Student: This site on the Pathogenicity locus protein from Oscillospiraceae mixes oily side chains with charged ones and exposed backbone. How can an antibody Fv cover such a surface without leaving polar groups unpaired?

The target is: MPALTKAQRAMMSKNKDDLKLTALPGIGPRIGKYLNDVGFYRVGDLKGENAEDLYARNNVIRGFEDDPCFLYVFRMAIYFAEHDVQDPELLQWWRWRRPDEGPQGEKHTEE

The starting design is: VH: QVQLVQSGAEVKKPGASVKVSCKASGYNSEDYDPHWVRQAPGQGLEWMGYIDEFSGGMKYNEKFKGKATMTSDTSASTAYMELSSLRSDDTAVYYCARSYVFERTFEYWGQGTTVTVSS VL: DIVMTQSPSTLSASVGDRVTITCKASQSIDDFVAWYQQKPGKAPKLLISSADDLYSGVPSRFSGSGSGTEFTLTISSLQPDDFATYFCQQEDRYYTTFGQGTKLEIK

Folding the sequences together gives this model.
């Protein structure tokens, strides 16, 4: 019997706006703290936000350009916040990379 | 509920190769990355790297580039780590571990696979 | 790389004692420290993440504290089951590193 994913658990929530950001797929304690540092604490706080702006603001606070996959996670999180019902495939954060952006795993270039 | 089951112990001669497997159950691999951690006899823990077969992300500890090759078979929920050109100082216990994506907190560990390299 | 330095290397204590293990990071890592317990022949077991977040199922006698560069693991009343080796880990960088370990021996 397969365990529920974070995405499945988040989709089942009766009060999605009050979910902690770490309830969303791809957002663990570290990314959650980064979003807290830029002023976001609950899923509902993300409504109307721009993912590129969040990513840019995070980079300013961190002092360097962070993993581009965080941008993909932020796009997914805003989508979740702005819809009452979500398409499960759109909760796969890696699907939020645009065709003209770098490949997944740009982490391998951070050596 | 989450289980990581590794392949059994291996005894190898110098120059050989070994491939360790780690089969996962009880979690959705979309949420977790497979990592590998080495522990030489009487020593501490040393992170070797990870691979994420769904996102394509991967990173090796520089120390193990050229020594270790990490792969996965998503359909079998199994991660692999191959060590090549074995030397006696490759003798260690090799653990697979899982962390949530983008994190480095290892919530789940396999039982370990002892690799012994001796003449 | 961020070096994690544990002290002491070995600690002897009696059942019921309060024990503290210290871990220092070579540079600031905010509160991103994990602690693990490892018994002979077994895999490590997560105790604490984010410096002070007790992992599910871990006894409440275990606690953690610290931020920046200095972190502690405390066992408030040592039990016979607690003799083991303890490792700290910085979880702030993707190239994660562990402390060298502290062996806790029960008198």
């Amino acid at each position: 019997m397969p365990a529920l994913t974070k995405a499945q658990r988040a989709m089942m929530s009766k009060n999605k706006d009050d979910l902690k950001l770490t309830a969303l797929p791809g957002i663990g304690p570290r990314i959650g703290k980064y979003l807290n540092d830029v002023g976001f604490y609950r899923v509902g706080d993300l409504k109307g936000e721009n993912a590129e702006d969040l990513y840019a603001r995070n980079n300013v606070i961190r002092g360097f350009e962070d993993d581009p996959c965080f941008l993909y996670v932020f796009r997914m999180a805003i989508y979740f916040a702005e819809h009452d019902v979500q398409d499960p495939e759109l909760l796969q954060w890696w699907r939020w990379r645009r065709p003209d952006e770098g490949p997944q795993g740009e982490k391998h270039t951070e050596e | 509920q989450v289980q990581l089951v590794q392949s059994g112990a291996e005894v190898k001669k110098p120059g050989a190769s070994v491939k360790v497997s780690c089969k996962a159950s009880g979690y959705n691999s979309e949420d977790y990355d497979p990592h590998w951690v080495r522990q030489a006899p009487g020593q501490g823990l040393e992170w070797m790297g990870y691979i994420d077969e769904f996102s394509g992300g991967m990173k090796y500890n520089e120390k193990f580039k050229g020594k270790a090759t990490m792969t996965s078979d998503t359909s079998a929920s199994t991660a692999y780590m191959e060590l090549s050109s074995l030397r006696s100082d490759d003798t260690a216990v090799y653990y697979c571990a899982r962390s949530y994506v983008f994190e480095r907190t290892f919530e789940y560990w396999g039982q370990g696979t002892t690799v012994t390299v001796s003449s | 790389d961020i070096v994690m330095t544990q002290s002491p290397s070995t600690l002897s204590a009696s059942v019921g004692d309060r024990v503290t293990i210290t871990c220092k990071a070579s540079q600031s890592i905010d509160d991103f420290v994990a602690w693990y317990q490892q018994k002979p022949g077994k895999a490590p077991k997560l105790l604490i993440s984010s410096a002070d977040d007790l992992y599910s199922g871990v006894p409440s006698r275990f606690s953690g504290s610290g931020s920046g560069t200095e972190f502690t693991l405390t066992i408030s009343s040592l039990q016979p089951d607690d003799f083991a080796t303890y490792f700290c880990q910085q979880e702030d960088r993707y190239y994660t590193t562990f402390g060298q370990g502290t062996k806790l021996e029960i008198k």

Tutor: We can compare variants, bearing in mind that every structure and outcome here is computed rather than measured. Numbering is sequential along each chain, with no antibody scheme, and heavy or light marks the binder's residues.

Student: How would you classify a design with threonine in place of heavy Asn28, proline in place of heavy Glu30 and tyrosine in place of heavy Phe54?

Tutor: Neutral for predicted affinity, so the start remains the working design. The pose shifts, with heavy 28 leaving target Thr5 and heavy 30 leaving target Trp94. The tyrosine lies against that tryptophan, as the phenylalanine does.

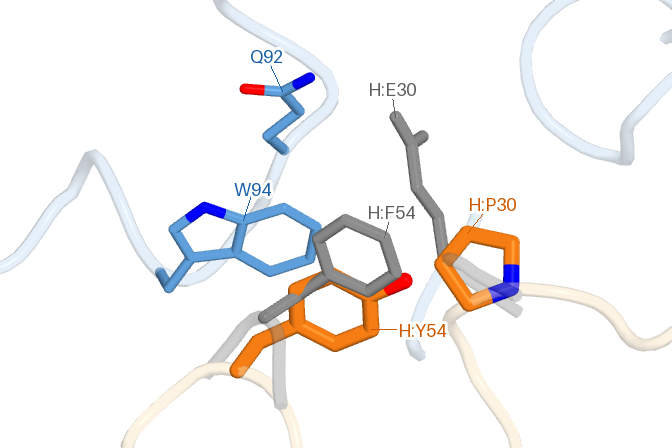
Proline in place of heavy Glu30 and tyrosine in place of heavy Phe54 appear near target Gln92 and Trp94, with old side chains gray, new ones orange and target residues blue. Each close-up shows one of several predicted models, with close polar atoms joined by dashes; a bond that most other predictions lack is treated as absent in the text.

Student: What does glutamate in place of light Asp92 predict for target engagement?

Tutor: Probably stronger engagement, and this becomes the working design. The aspartate only grazes target Arg30, Tyr34 and Arg62, whereas the glutamate's backbone hydrogen-bonds to Arg30. The charge is unchanged, so the benefit may lie in how this CDR-L3 backbone sits.

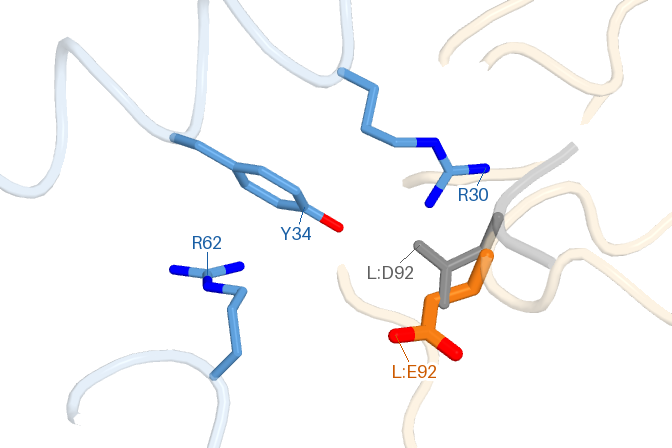
Glutamate in place of light Asp92 appears with target Arg30, Tyr34 and Arg62.

Student: Do glutamate in place of light Asp30, tyrosine in place of light Asp31 and phenylalanine in place of light Tyr94 improve or spoil binding?

Tutor: They tend to spoil predicted binding and are dropped. The new glutamate forms a salt bridge with target Lys33, which the new tyrosine also touches, but it nears the like charge of target Asp37. Light 94 gives up its hold on target Arg30, His108 and Glu110 and merely brushes Asp67. Either drawback could contribute.

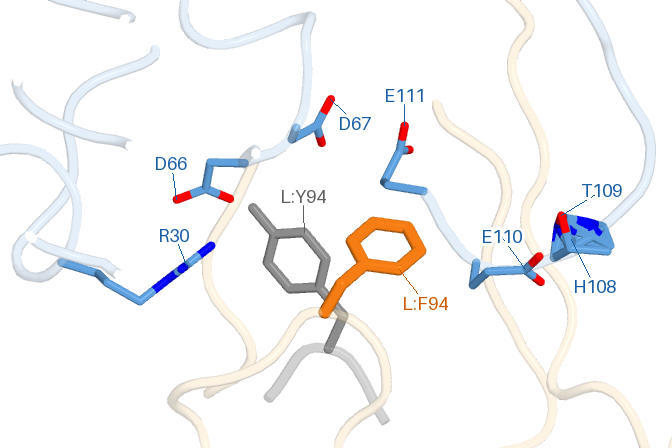
Phenylalanine in place of light Tyr94 appears with target Arg30, Asp67, His108 and Glu110.

Student: Classify the design with tyrosine in place of light Phe32, asparagine in place of light Glu92 and isoleucine in place of light Tyr95.

Tutor: Affinity-reducing, as modelled, so the working design stands. Light 32 trades target Lys33 for Tyr34, light 92 keeps its backbone bond, and light 95 loses its backbone bond to target Glu110. Their effects cannot be separated.

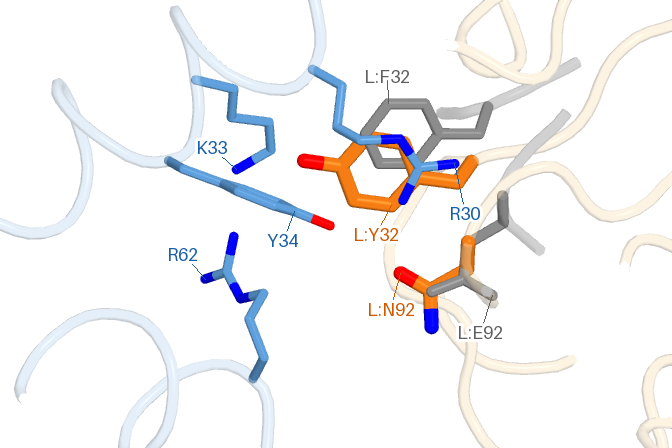
Tyrosine in place of light Phe32 and asparagine in place of light Glu92 appear with target Arg30, Lys33 and Tyr34.

Student: Predict the consequence of glutamine in place of heavy Asn28.

Tutor: Probably no change in engagement, so asparagine stays. Its contact with target Thr5 disappears, which suggests that this CDR-H1 contact contributes little.

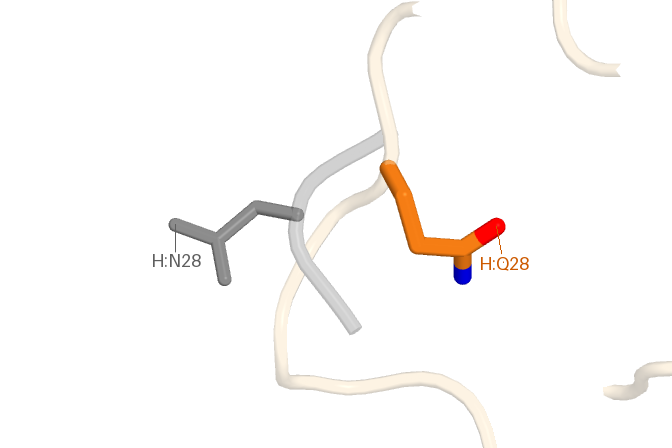
Glutamine in place of heavy Asn28 appears with the old binder laid onto the new pose and no target residue close enough to draw.

Student: Does phenylalanine in place of heavy Val101 tend to improve or spoil binding?

Tutor: It improves predicted binding greatly and joins the working design. In CDR-H3, the valine rests against target Gly26, while the phenylalanine reaches target Trp93 and Trp94. A broad ring plausibly shields these tryptophans from water. Elsewhere, heavy Tyr27 gains contact with target Ala3, and heavy Glu30 leaves target Trp94.

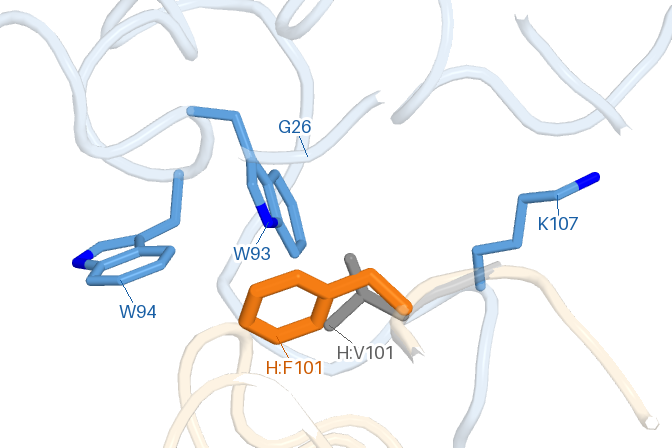
Phenylalanine in place of heavy Val101 appears with target Gly26, Trp93 and Trp94.

Student: How do you classify histidine in place of heavy Phe54, aspartate in place of heavy Ser55 and tryptophan in place of light Phe32?

Tutor: Affinity-enhancing in the prediction, and all three carry forward. In CDR-H2, where serine hardly reaches the target, aspartate forms salt bridges with target Arg97 and Lys107 and touches Cys69. The histidine adds target Trp93 to its Trp94 contact. Light Trp32 adds target Pro29 to Arg30 and Lys33, although light Asp30 loses its salt bridge to that lysine. The new charge pairing may help, but the credit belongs to the group.

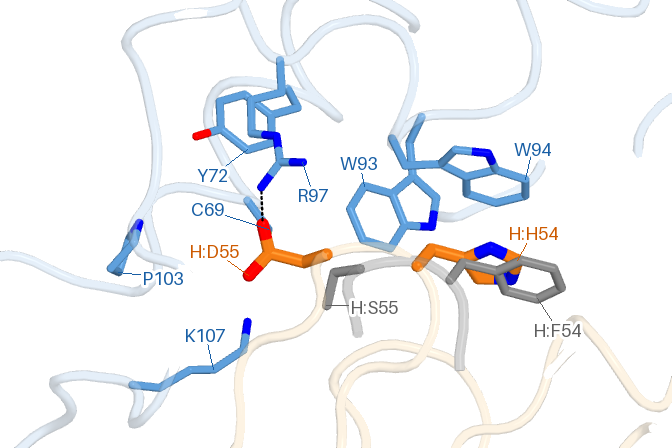
Aspartate in place of heavy Ser55 and histidine in place of heavy Phe54 appear with target Trp93, Trp94, Arg97 and Lys107.

Student: What do you predict for glutamine in place of heavy Asp55, valine in place of heavy Phe102 and glutamate in place of heavy Arg104?

Tutor: Probably far weaker engagement, so none is kept. Heavy 55 loses both salt bridges. Heavy Phe102 nestles among target Ile31, Cys69, Phe70, Val73 and Trp93, of which valine reaches only Phe70. Heavy 104 loses a faint contact with target Arg30, and the pose moves. Lost charge pairing and poorer hydrophobic filling are both plausible causes.

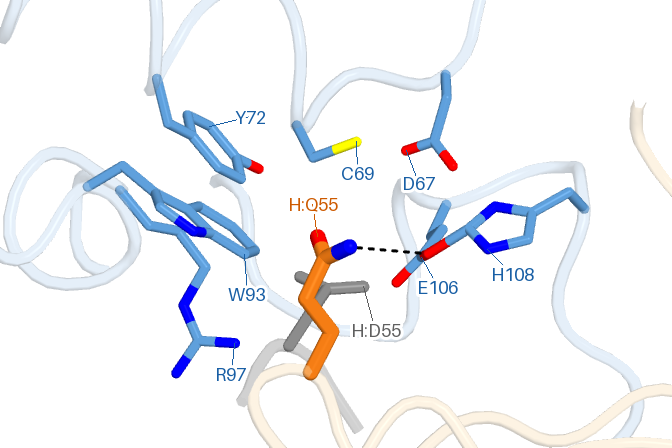
Glutamine in place of heavy Asp55 appears with target Cys69, Trp93 and Arg97.

Student: Is histidine in place of heavy Phe101 likely to improve or spoil binding?

Tutor: It is expected to spoil it, so phenylalanine stays. Histidine touches and hydrogen-bonds to target Trp93 but loses Trp94. Apparently that bond cannot compensate for a smaller, more polar ring.

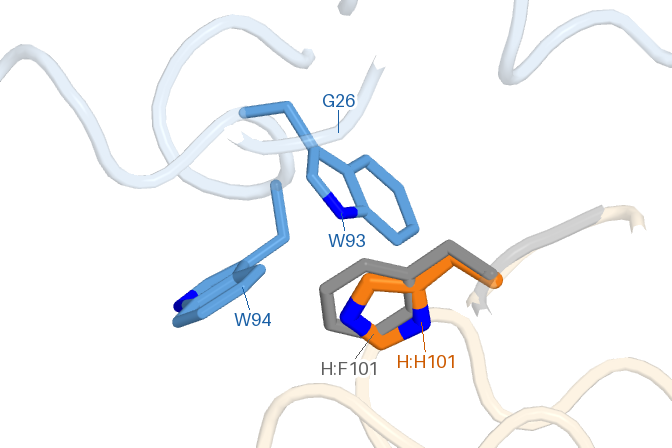
Histidine in place of heavy Phe101 appears with target Gly26, Trp93 and Trp94.

Student: Classify threonine in place of each of heavy Asn28, heavy Met58 and light Glu91.

Tutor: Strongly affinity-reducing, by prediction, and the design is set aside. Heavy 58 loses its backbone pairing with target Gly105 and Lys107, and heavy 28 leaves target Thr5. Light 91 adds a hydrogen bond to target Arg30, but the pose shifts and heavy Tyr27 loses contacts with target Leu4, Thr5 and Gln8. Since heavy Thr28 also occurs in a neutral design, the other substitutions seem likelier causes.

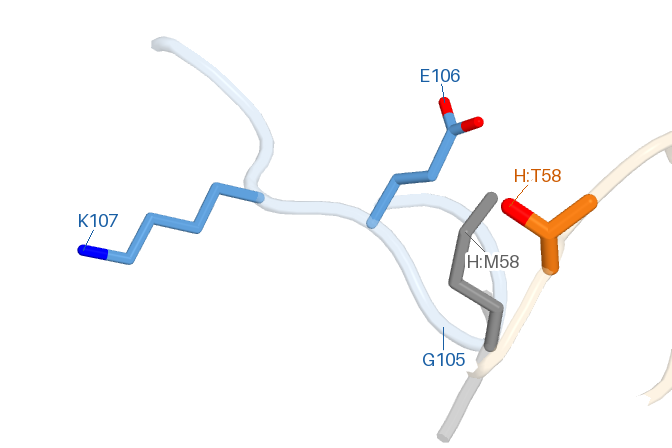
Threonine in place of heavy Met58 appears with target Gly105, Glu106 and Lys107.

Student: Predict how leucine in place of heavy Phe102 affects engagement.

Tutor: Probably much weaker engagement, so the working design keeps phenylalanine. Leucine still meets target Ile31, Cys69 and Phe70 and adds Asp67, but loses Val73, Trp93 and the backbone bond to Arg30 as the binder shifts. Being hydrophobic seems insufficient here without the ring's size and shape.

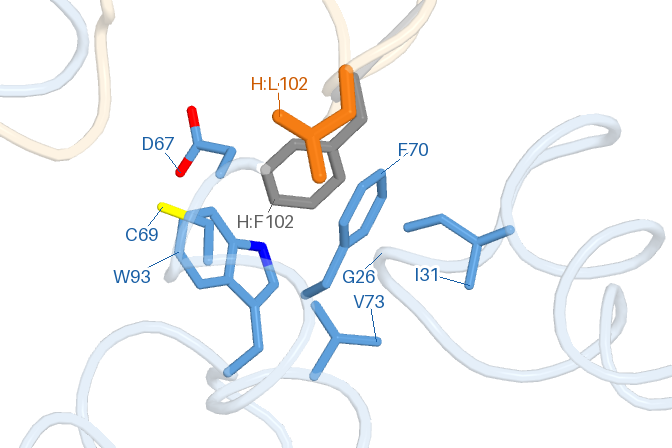
Leucine in place of heavy Phe102 appears with target Ile31, Cys69, Phe70, Val73 and Trp93.

Student: Does glycine in place of heavy Phe101 improve or spoil binding?

Tutor: It spoils computed binding severely and is not adopted. Contact with target Trp93 and Trp94 vanishes, the pose changes, and heavy Tyr27 no longer lies along target Ala3, Leu4 and Thr5. Besides removing the ring, glycine may loosen the loop.

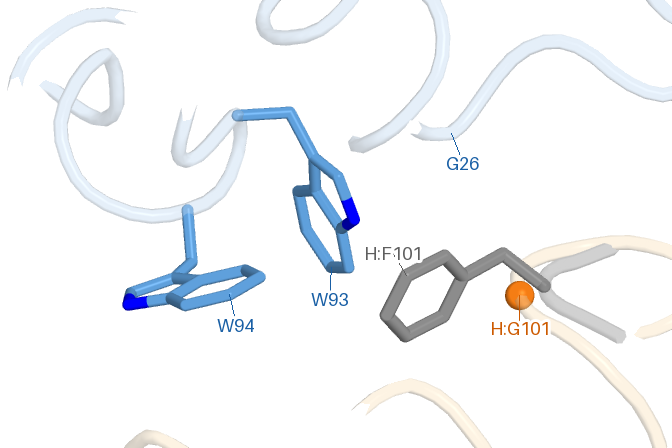
Glycine in place of heavy Phe101 appears with target Gly26, Trp93 and Trp94.

Student: In the present working design, how would you classify glutamine in place of heavy Asn28?

Tutor: Predicted to be neutral again, so asparagine remains. This time glutamine preserves the contact with target Thr5. Heavy Tyr27 loses its hydrogen bond to target Gln8 at no evident cost.

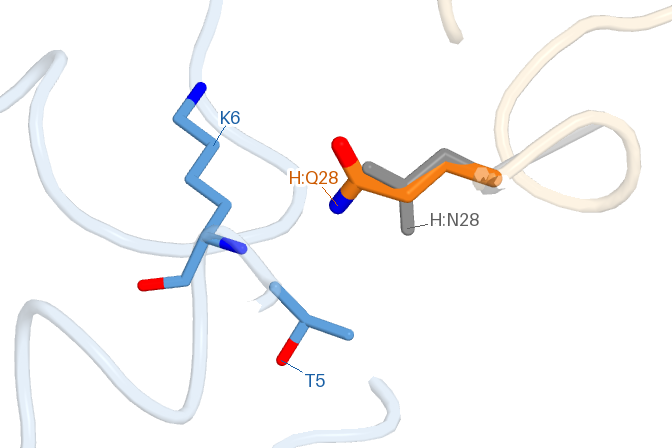
Glutamine in place of heavy Asn28 appears with target Thr5 and Lys6.

Student: What is the predicted consequence of alanine in place of light Glu92?

Tutor: Probably no change in engagement, and glutamate is retained. Alanine makes the same backbone hydrogen bond to target Arg30. This suggests that glutamate's advantage over aspartate depends on neither its charge nor its reach.

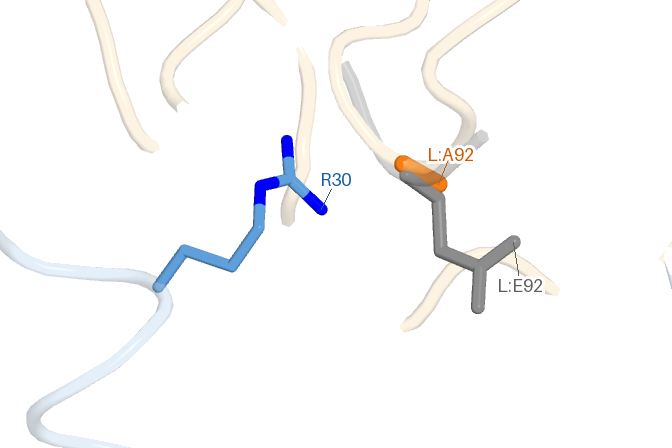
Alanine in place of light Glu92 appears with target Arg30.

Student: Do valine in place of heavy Tyr27, glutamate in place of heavy Asp55 and methionine in place of heavy Phe101 improve or spoil binding?

Tutor: They tend to spoil modelled binding, so the working design is unchanged. Valine loses the tyrosine's contacts with target Ala3, Leu4, Thr5 and Gln8. Glutamate keeps the salt bridge to target Arg97 but not Lys107, and methionine touches target Gly26 and Trp93 but misses Trp94. Any of these losses could matter.

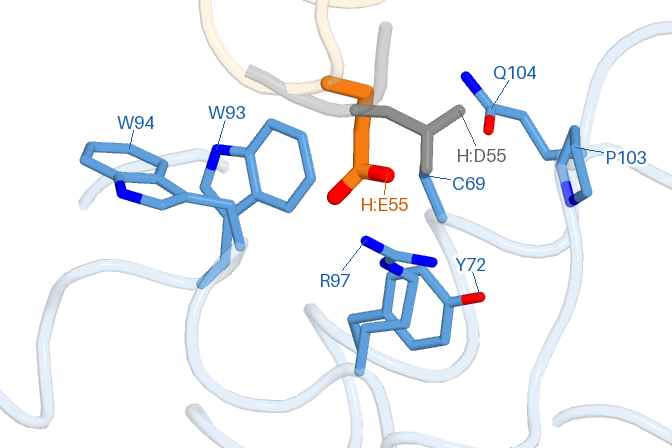
Glutamate in place of heavy Asp55 appears with target Cys69, Trp93 and Arg97.

Student: Which design is best overall?

Tutor: The one with heavy His54, Asp55 and Phe101 and light Trp32 and Glu92. It is predicted to bind far better than the start, with a confidently modelled interface.

Its sequence is: VH: QVQLVQSGAEVKKPGASVKVSCKASGYNSEDYDPHWVRQAPGQGLEWMGYIDEHDGGMKYNEKFKGKATMTSDTSASTAYMELSSLRSDDTAVYYCARSYFFERTFEYWGQGTTVTVSS VL: DIVMTQSPSTLSASVGDRVTITCKASQSIDDWVAWYQQKPGKAPKLLISSADDLYSGVPSRFSGSGSGTEFTLTISSLQPDDFATYFCQQEERYYTTFGQGTKLEIK

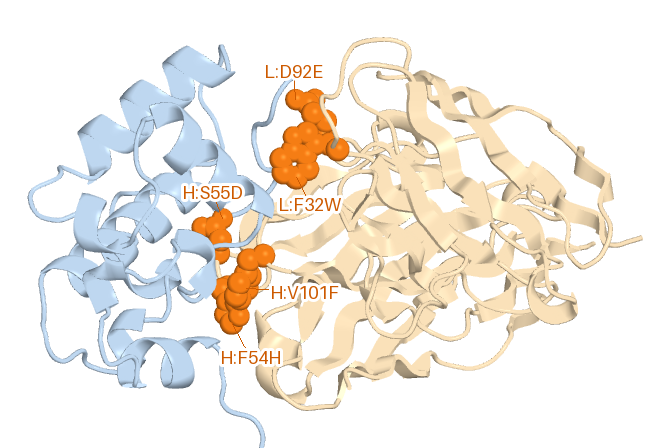
The whole final complex shows the target in pale blue and the binder in pale orange, with side chains that differ from the start as orange spheres.

Student: What does this target want from a binder?

Tutor: The predictions most clearly favor phenylalanines at heavy 101, against target Trp93 and Trp94, and heavy 102, in the hydrophobic patch around target Phe70. On evidence from grouped substitutions, they also favor aspartate at heavy 55 beside target Arg97 and Lys107, histidine at heavy 54, tryptophan at light 32, and keeping heavy Tyr27, heavy Met58 and light Tyr94.

Light 92 meets target Arg30 through its backbone, with glutamate or alanine serving about equally, and heavy 28 tolerates glutamine. The predictions argue against aspartate at light 92 and, above all, against smaller side chains at heavy 101 and 102, even ones that stay hydrophobic or offer a hydrogen bond.